A nanobody against an actinomycete PqqD family protein

A tyrosine projecting from a β-strand marked the centre of this site on a PqqD family protein from Actinomycetes, and all three CDR loops of the starting nanobody (VHH) converged on it. All structures and affinity changes described here were computed, not measured.

Target sequence: MTMPYKLGQQFKFTQTEGGGVLLDLTKGEYWQLNELGALLVDRLSGGGLPRDVVEELAAAYPDSADRVDGDVRRLLDQLMGIGAIDHE

Starting nanobody: QVQLVESGGGLVQAGGSLRLSCAASGRTSSIDAIGWFRQAPGKEREFVAAIIWSVDLTYYADSVKGRFTISRDNAKNTVYLQMNSLKPEDTAVYYCAAAGKGDSGYISKFSFDYWGQGTQVTVSS

Backbone model:
């Protein structure tokens, strides 16, 4: 059974018109996300799986469909590396 | 390089108001955000509020929401923190800090790398 992802306790995520912002409340750092990054954070923090996000993105952005899996994997690694997204 | 100077601190009774200013000079065209942080004696520095103008957002720590307002003078390199309904717990040295522009891509990191010297705010009961 795959464990859900969740937003790290010290982070606050805000969606914007062009993407999103993650604010690290303890370190005073912030991160700007493009539309794809913001979608990933929203879906994973709501209990979605990376595979489902890949399928959604491939359907929404057909021009990029052949790169979606790799881009999602890379972005997930970056988010986990900074502690913004964790596995339970 | 960027230089930041805070002003507007002082002594005020609980329930009162103060307005802090953060004036930026130097290479200010590279700044994307100004944040306010505070540190009380014997405590770790904590986030208070930030304004990020590339995405037109403001953020507040939960302890100050509804009482503090961060704003930017659109004609100047100055950011303000309006502090209303002040409590003794708000007593601290207040620092402004600036974050520069980050990388492009799916996710870009911005760090508050430039800091002012701080201004003391003391709220008496």
């Amino acid at each position: 059974m795959t464990m859900p992802y969740k937003l790290g306790q010290q982070f606050k995520f805000t969606q914007t018109e062009g993407g999103g912002v993650l604010l690290d409340l303890t370190k005073g750092e912030y991160w700007q996300l493009n539309e794809l990054g913001a979608l990933l954070v929203d879906r994973l923090s709501g209990g979605g799986l990376p595979r489902d996000v890949v399928e959604e993105l491939a359907a929404a952005y057909p021009d990029s469909a052949d790169r979606v899996d790799g881009d999602v994997r890379r972005l997930l690694d970056q988010l986990m590396g900074i502690g913004a997204i964790d596995h339970e | 390089q960027v230089q930041l100077v805070e002003s507007g601190g002082g002594l005020v009774q609980a329930g009162g108001s103060l307005r802090l200013s953060c004036a930026a000079s130097g290479r200010t065209s590279s700044i994307d955000a100004i944040g306010w942080f505070r540190q009380a004696p014997g405590k770790e520095r904590e986030f208070v509020a930030a304004i990020i103008w590339s995405v037109d957002l403001t953020y507040y720590a939960d302890s100050v929401k509804g009482r503090f307002t961060i704003s930017r003078d659109n004609a100047k390199n100055t950011v303000y923190l309006q502090m209303n309904s002040l409590k003794p717990e708000d007593t601290a040295v207040y620092y402004c800090a600036a974050a520069g522009k980050g990388d492009s891509g799916y996710i870009s990191k911005f760090s508050f790398d430039y800091w002012g010297q701080g201004t003391q705010v003391t709220v008496s009961s």

Numbering runs sequentially along each chain, not by an antibody scheme. The central tyrosine was target Tyr30. The binder's CDR3 ran alongside its strand, pairing backbone to backbone with target Tyr30, Gln32 and Asn34, while CDR2 and the framework covered the neighbouring surface. Each variant was compared with the parent sequence, meaning the best design up to that point.

(1) F112Y changed a CDR3 phenylalanine that lay against target Gly28 and Tyr30. Predicted affinity increased greatly, and the variant became the parent sequence. Tyr112 stayed against Gly28 and formed a hydrogen bond to its backbone. Glycine leaves its main chain accessible, so the added hydroxyl probably supplied a polar anchor that phenylalanine could not.

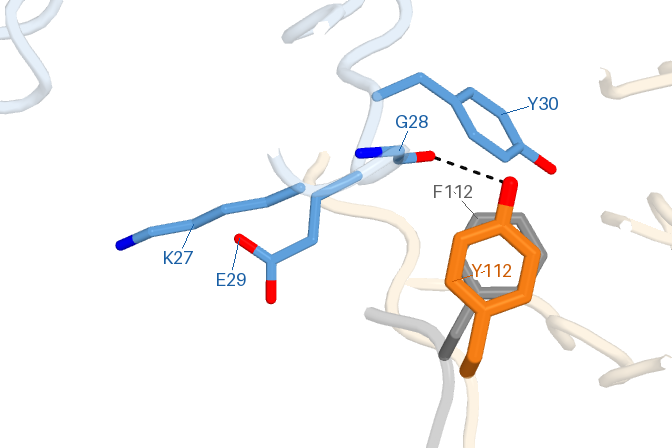
F112Y beside target Gly28 and Tyr30, with the old side chain gray, the new one orange and target residues blue. In every panel, a dashed line is a polar contact in that particular model; the text goes by what most predictions agree on, which may be fewer bonds.

(2) I107L altered the CDR3 residue nestled among target Trp31, Leu33, Leu75 and Gln78. A large decrease in predicted affinity followed. The variant could not be placed reliably on the target, so its contacts offered no explanation. Leucine matches isoleucine in size but branches further from the backbone, which suggested that shape mattered here.

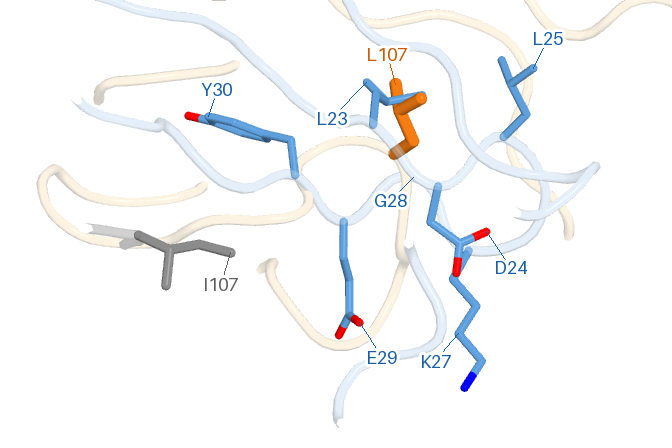
The I107L variant overlaid on the earlier pose, with target residues Leu23 to Tyr30.

(3) Y59V+S111R combined CDR2 and CDR3 mutations. Binder Tyr59 had touched target Lys12, Val21 and Leu23 and hydrogen-bonded to Thr14, while Ser111 only grazed target Glu29. Predicted affinity decreased sharply. Val59 reached only Leu23, and Arg111 found no lasting partner. Loss of the broad aromatic surface was a plausible cause, though the mutations were not separated.

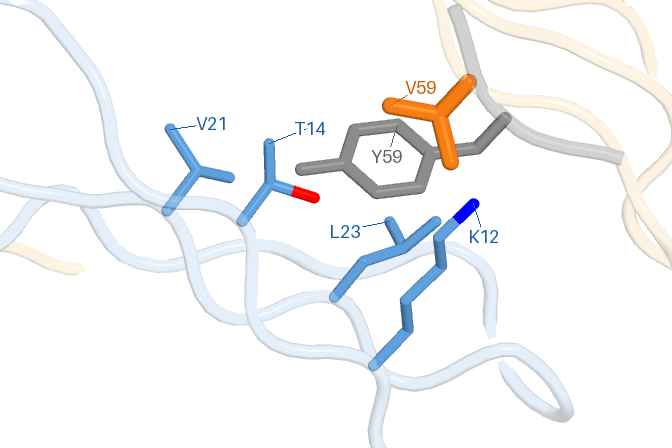
Y59V with target Lys12, Thr14, Val21 and Leu23.

(4) Y106K+S108V changed CDR3 residues whose backbones paired with target Asn34 and Gln32, respectively. Tyr106 also lay against target Asn34, Asp71 and Leu75, with a hydrogen bond to Asp71. The pair increased predicted affinity and was carried forward. Both backbone pairings survived, and Lys106 kept Asn34 and Leu75 but not Asp71. Binder Tyr59 meanwhile exchanged target Lys12, Thr14 and Val21 for Leu25 and a hydrogen bond to the Gly28 backbone. Valine's preference for strands may have steadied CDR3, but neither mutation could be credited alone.

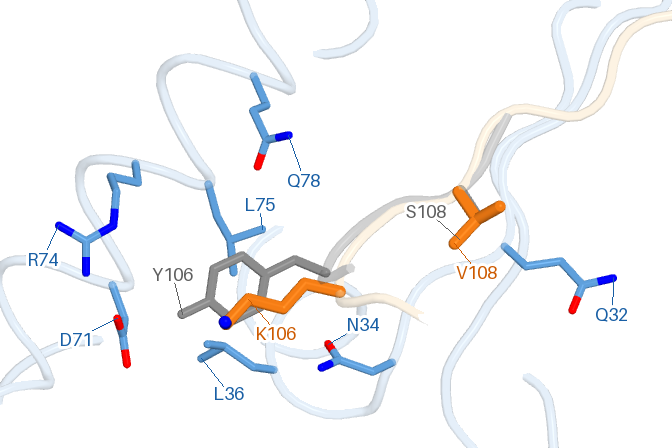
Y106K+S108V with target Gln32, Asn34, Asp71 and Leu75.

(5) K109S shortened a CDR3 lysine that formed a salt bridge with target Glu29 and rested on Trp31. Predicted affinity decreased. Ser109 still touched Trp31, but the salt bridge disappeared, as did a hydrogen bond from binder Ser111 to Glu29. Leaving that carboxylate without these partners was the likely cost.

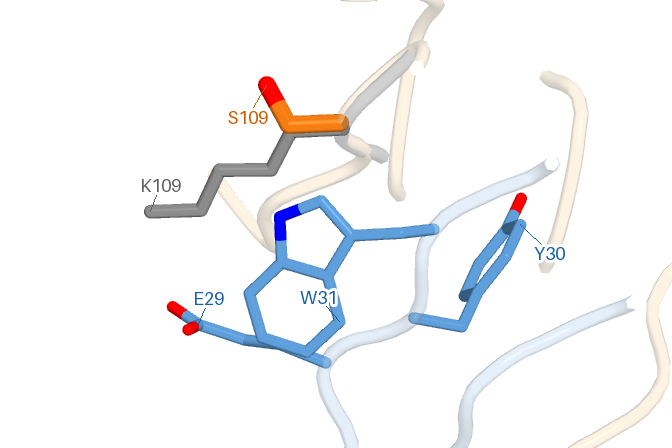
K109S with target Glu29, Tyr30 and Trp31.

(6) A33F+I107L enlarged the CDR1 alanine touching target Tyr30 and replaced the isoleucine beside target Trp31, Leu33, Leu75 and Gln78. The result was a steep decrease in predicted affinity. Phe33 additionally reached target Leu23, and Leu107 traded Leu75 for Leu79, while binder Asp32 and Ser54 lost their hydrogen bonds to target Gln32. The bulky ring may have displaced those loops, although I107L had already been costly alone.

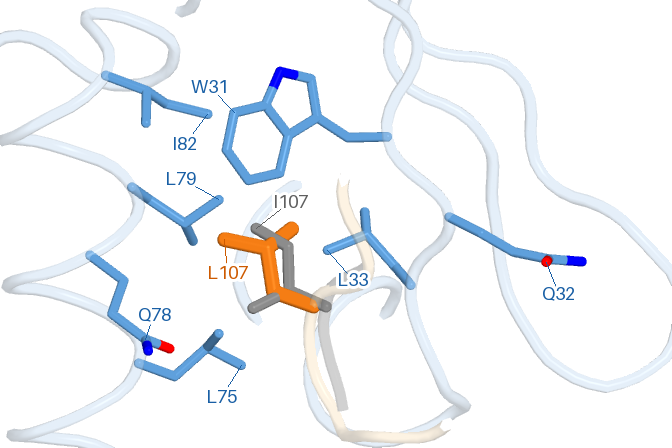
I107L with target Trp31, Leu33, Leu75, Gln78 and Leu79.

(7) Y59F removed the hydroxyl from the CDR2 tyrosine, which now covered target Leu23, Leu25 and Gly28 and bonded to the Gly28 backbone. This decreased predicted affinity. Phe59 retained only Leu23, suggesting that the hydroxyl both supplied a hydrogen bond and held the ring across the wider patch.

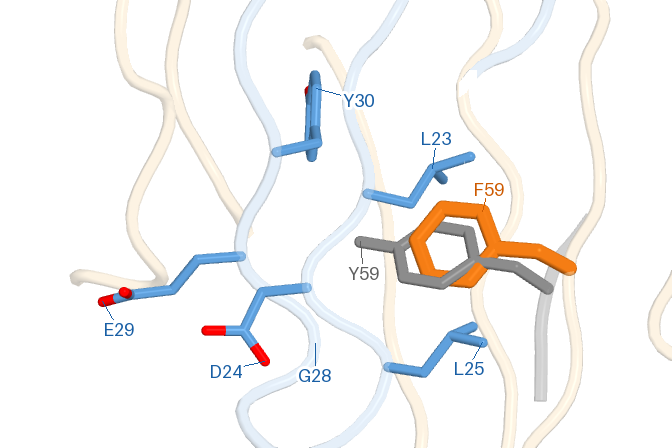
Y59F with target Leu23, Leu25 and Gly28.

(8) Y112K replaced the CDR3 tyrosine bonded to the backbone of target Gly28. Predicted affinity decreased greatly. Lys112 made no persistent contact and the nanobody shifted, with framework Phe47 leaving target Lys27 and Gly28 and meeting Leu23. A flexible, charged chain apparently could not substitute for a hydroxyl held on a rigid ring.

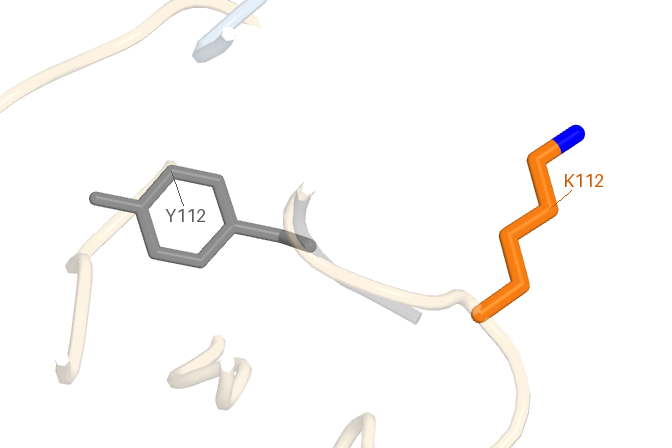
Y112K, with the earlier binder overlaid on the new pose and no target residue near enough to draw.

(9) I52A+Y112R trimmed a CDR2 isoleucine resting on target Tyr30 and replaced the tyrosine bonded to target Gly28. There was a large decrease in predicted affinity. No dependable binding geometry emerged. Reduced cover for Tyr30 and loss of the Gly28 anchor were both possible causes, but no contacts were available to distinguish them.

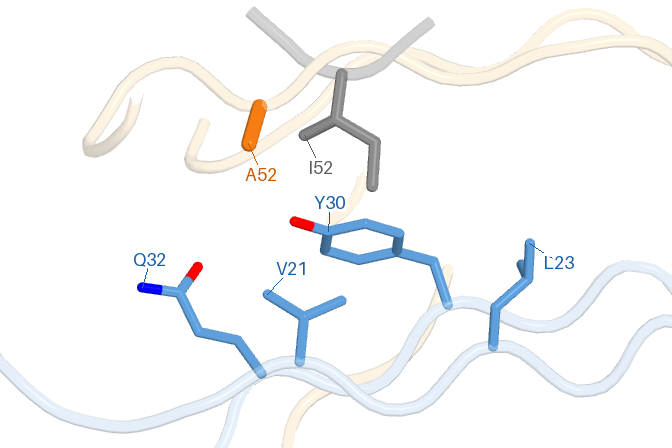
I52A with target Val21, Leu23, Tyr30 and Gln32.

(10) F110Y added a hydroxyl to a CDR3 residue that paired with the backbone of target Tyr30 and lay against Tyr30 and Gln32. Predicted affinity increased, and the mutation joined the parent sequence. Tyr110 made the same contacts, which left the gain unexplained. A more polar ring edge may have suited the surroundings of Gln32.

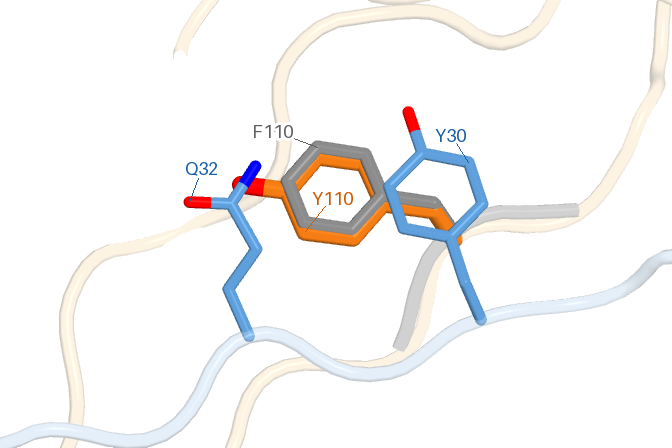
F110Y with target Tyr30 and Gln32.

(11) S104R changed a CDR3 serine that had no stable contact with the target. Predicted affinity was essentially unchanged, and the parent sequence was retained. Arg104 likewise found no partner, so the position probably contributed little to recognition.

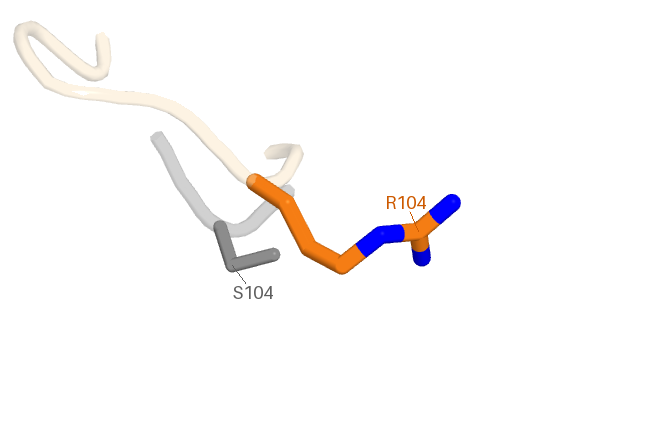
S104R, with no target residue near enough to draw.

(12) Y59D+K109R replaced the tyrosine spanning target Leu23, Leu25 and Gly28, along with the lysine engaging target Glu29 and Trp31. Together they decreased predicted affinity greatly. Arg109 preserved the lysine's contacts. Asp59 kept Leu23 and gained a salt bridge to target Lys12, but gave up Leu25 and Gly28. The new charge pair probably did not repay the loss of the tyrosine, although a cost from arginine could not be excluded.

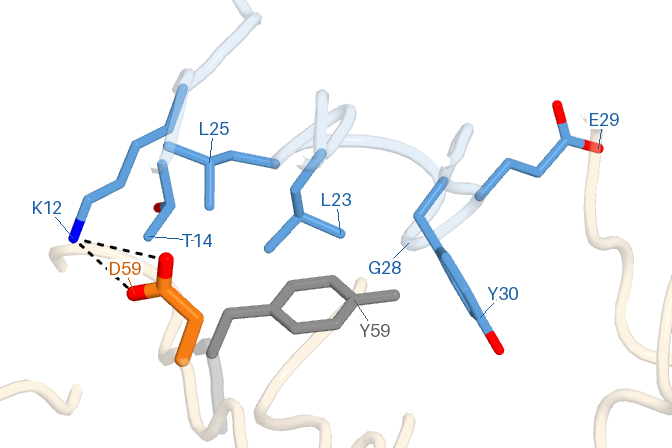
Y59D with target Lys12, Leu23, Leu25 and Gly28.

(13) Y110L put an aliphatic side chain in place of the CDR3 ring lying against target Tyr30 and Gln32. Predicted affinity decreased steeply. Leu110 kept both neighbours and the backbone pairing, while binder Leu57 lost touch with target Leu23. So small a change in contacts hardly explained the result; perhaps a flat ring fitted this surface more closely.

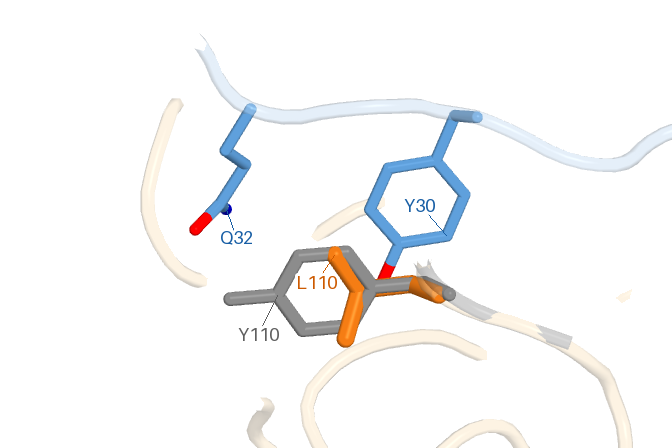
Y110L with target Tyr30 and Gln32.

(14) K106R+Y110V changed the lysine touching target Asn34, Leu36 and Leu75 and the tyrosine over target Tyr30 and Gln32. A decrease in predicted affinity resulted. Both backbone pairings persisted, and Val110 kept the tyrosine's neighbours. Arg106 left the leucines and formed a salt bridge to target Asp71, but approached the like charge of target Arg74. Loss of the ring was a plausible cause, in line with Y110L, though the effects were not isolated.

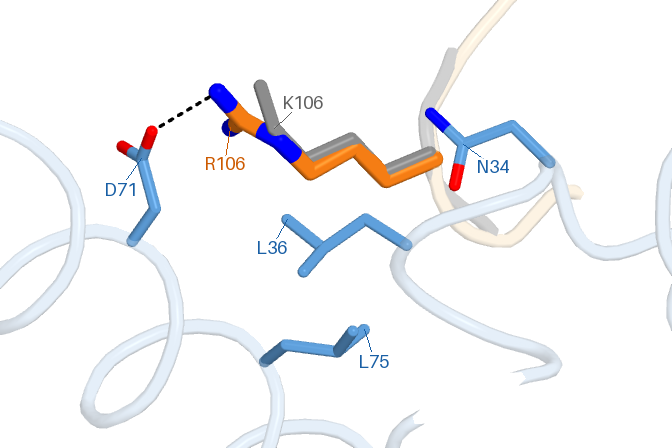
K106R with target Asn34, Leu36, Asp71 and Leu75.

(15) A33P+L57Y altered the CDR1 alanine against target Tyr30 and the CDR2 leucine over target Thr14, Val21 and Leu23. Predicted affinity showed a large decrease. The complex was too uncertain for contacts to be assigned. Proline might have distorted CDR1, or tyrosine might have crowded the target's strands.

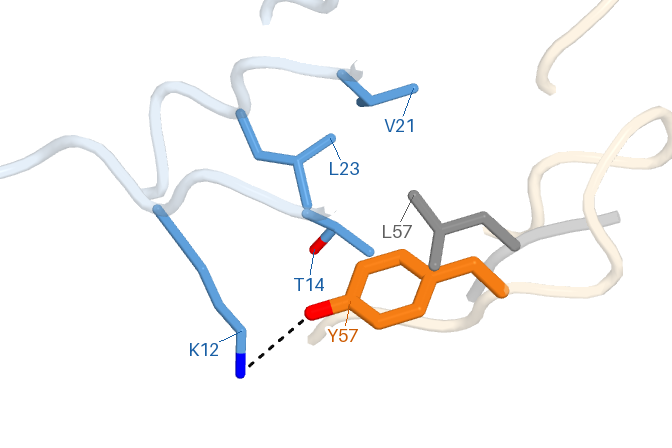
L57Y with target Thr14, Val21 and Leu23.

(16) Y59L substituted leucine for the tyrosine that covered target Leu23, Leu25 and Gly28 and bonded to the Gly28 backbone. Predicted affinity decreased. Leu59 touched only Leu23, and binder Val55 and Leu57 lost contact with target Val21 and Leu23, respectively, although binder Asp62 gained a salt bridge to target Lys12. As with Y59F, hydrophobicity alone seemed insufficient.

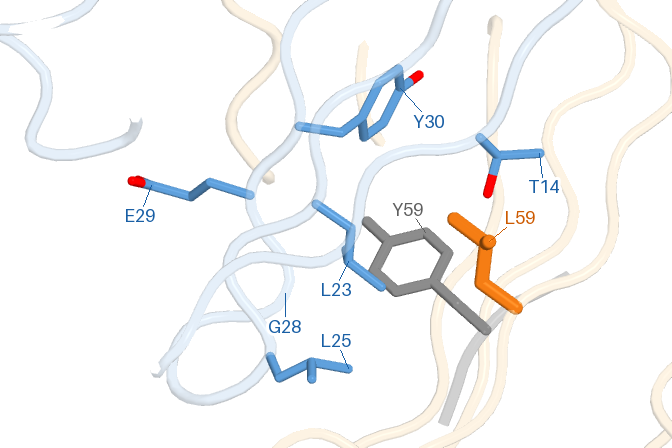
Y59L with target Leu23, Leu25 and Gly28.

The best design was variant 10, carrying Y106K+S108V+F110Y+Y112 as its changed CDR3 positions, the last introduced by F112Y. Its predicted affinity was far above that of the starting nanobody, and its interface was modelled with confidence.

Final sequence: QVQLVESGGGLVQAGGSLRLSCAASGRTSSIDAIGWFRQAPGKEREFVAAIIWSVDLTYYADSVKGRFTISRDNAKNTVYLQMNSLKPEDTAVYYCAAAGKGDSGKIVKYSYDYWGQGTQVTVSS

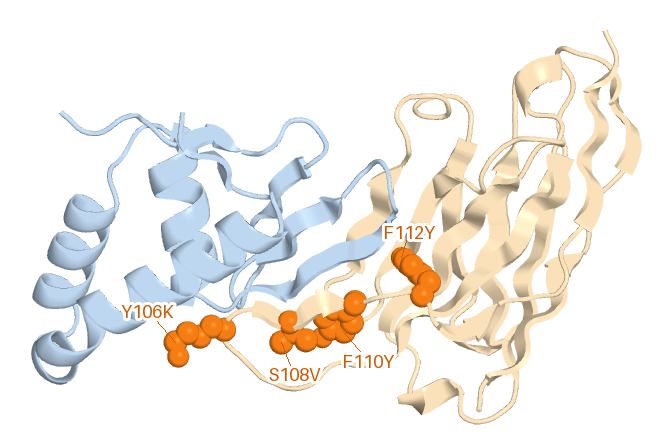
The final complex, with the target pale blue, the binder pale orange and side chains that differ from the start as orange spheres.

The predictions favored a binder whose CDR3 backbone paired with target Tyr30, Gln32 and Asn34. Along that loop, they preferred isoleucine at 107, between the target's Trp31 and the helix bearing Leu75, and a positive charge at 109, facing target Glu29. Position 110 did best with an aromatic ring, especially tyrosine, and Lys106 and Val108 were favored as a pair. Tyrosines at binder positions 59 and 112 outperformed phenylalanine, probably because their hydroxyls could reach the backbone of target Gly28, although in the final model only Tyr59 kept that hydrogen bond and Tyr112 simply rested on the glycine.

The predictions disfavored leucine at 107, serine at 109 and removal of the rings at 59, 110 or 112. Binder Ala33, Ile52 and Leu57 seemed best kept as nonpolar cover for the target's strands, though each was changed only alongside another mutation. New salt bridges at the rim did not rescue predicted affinity in variants that had given up an interface tyrosine.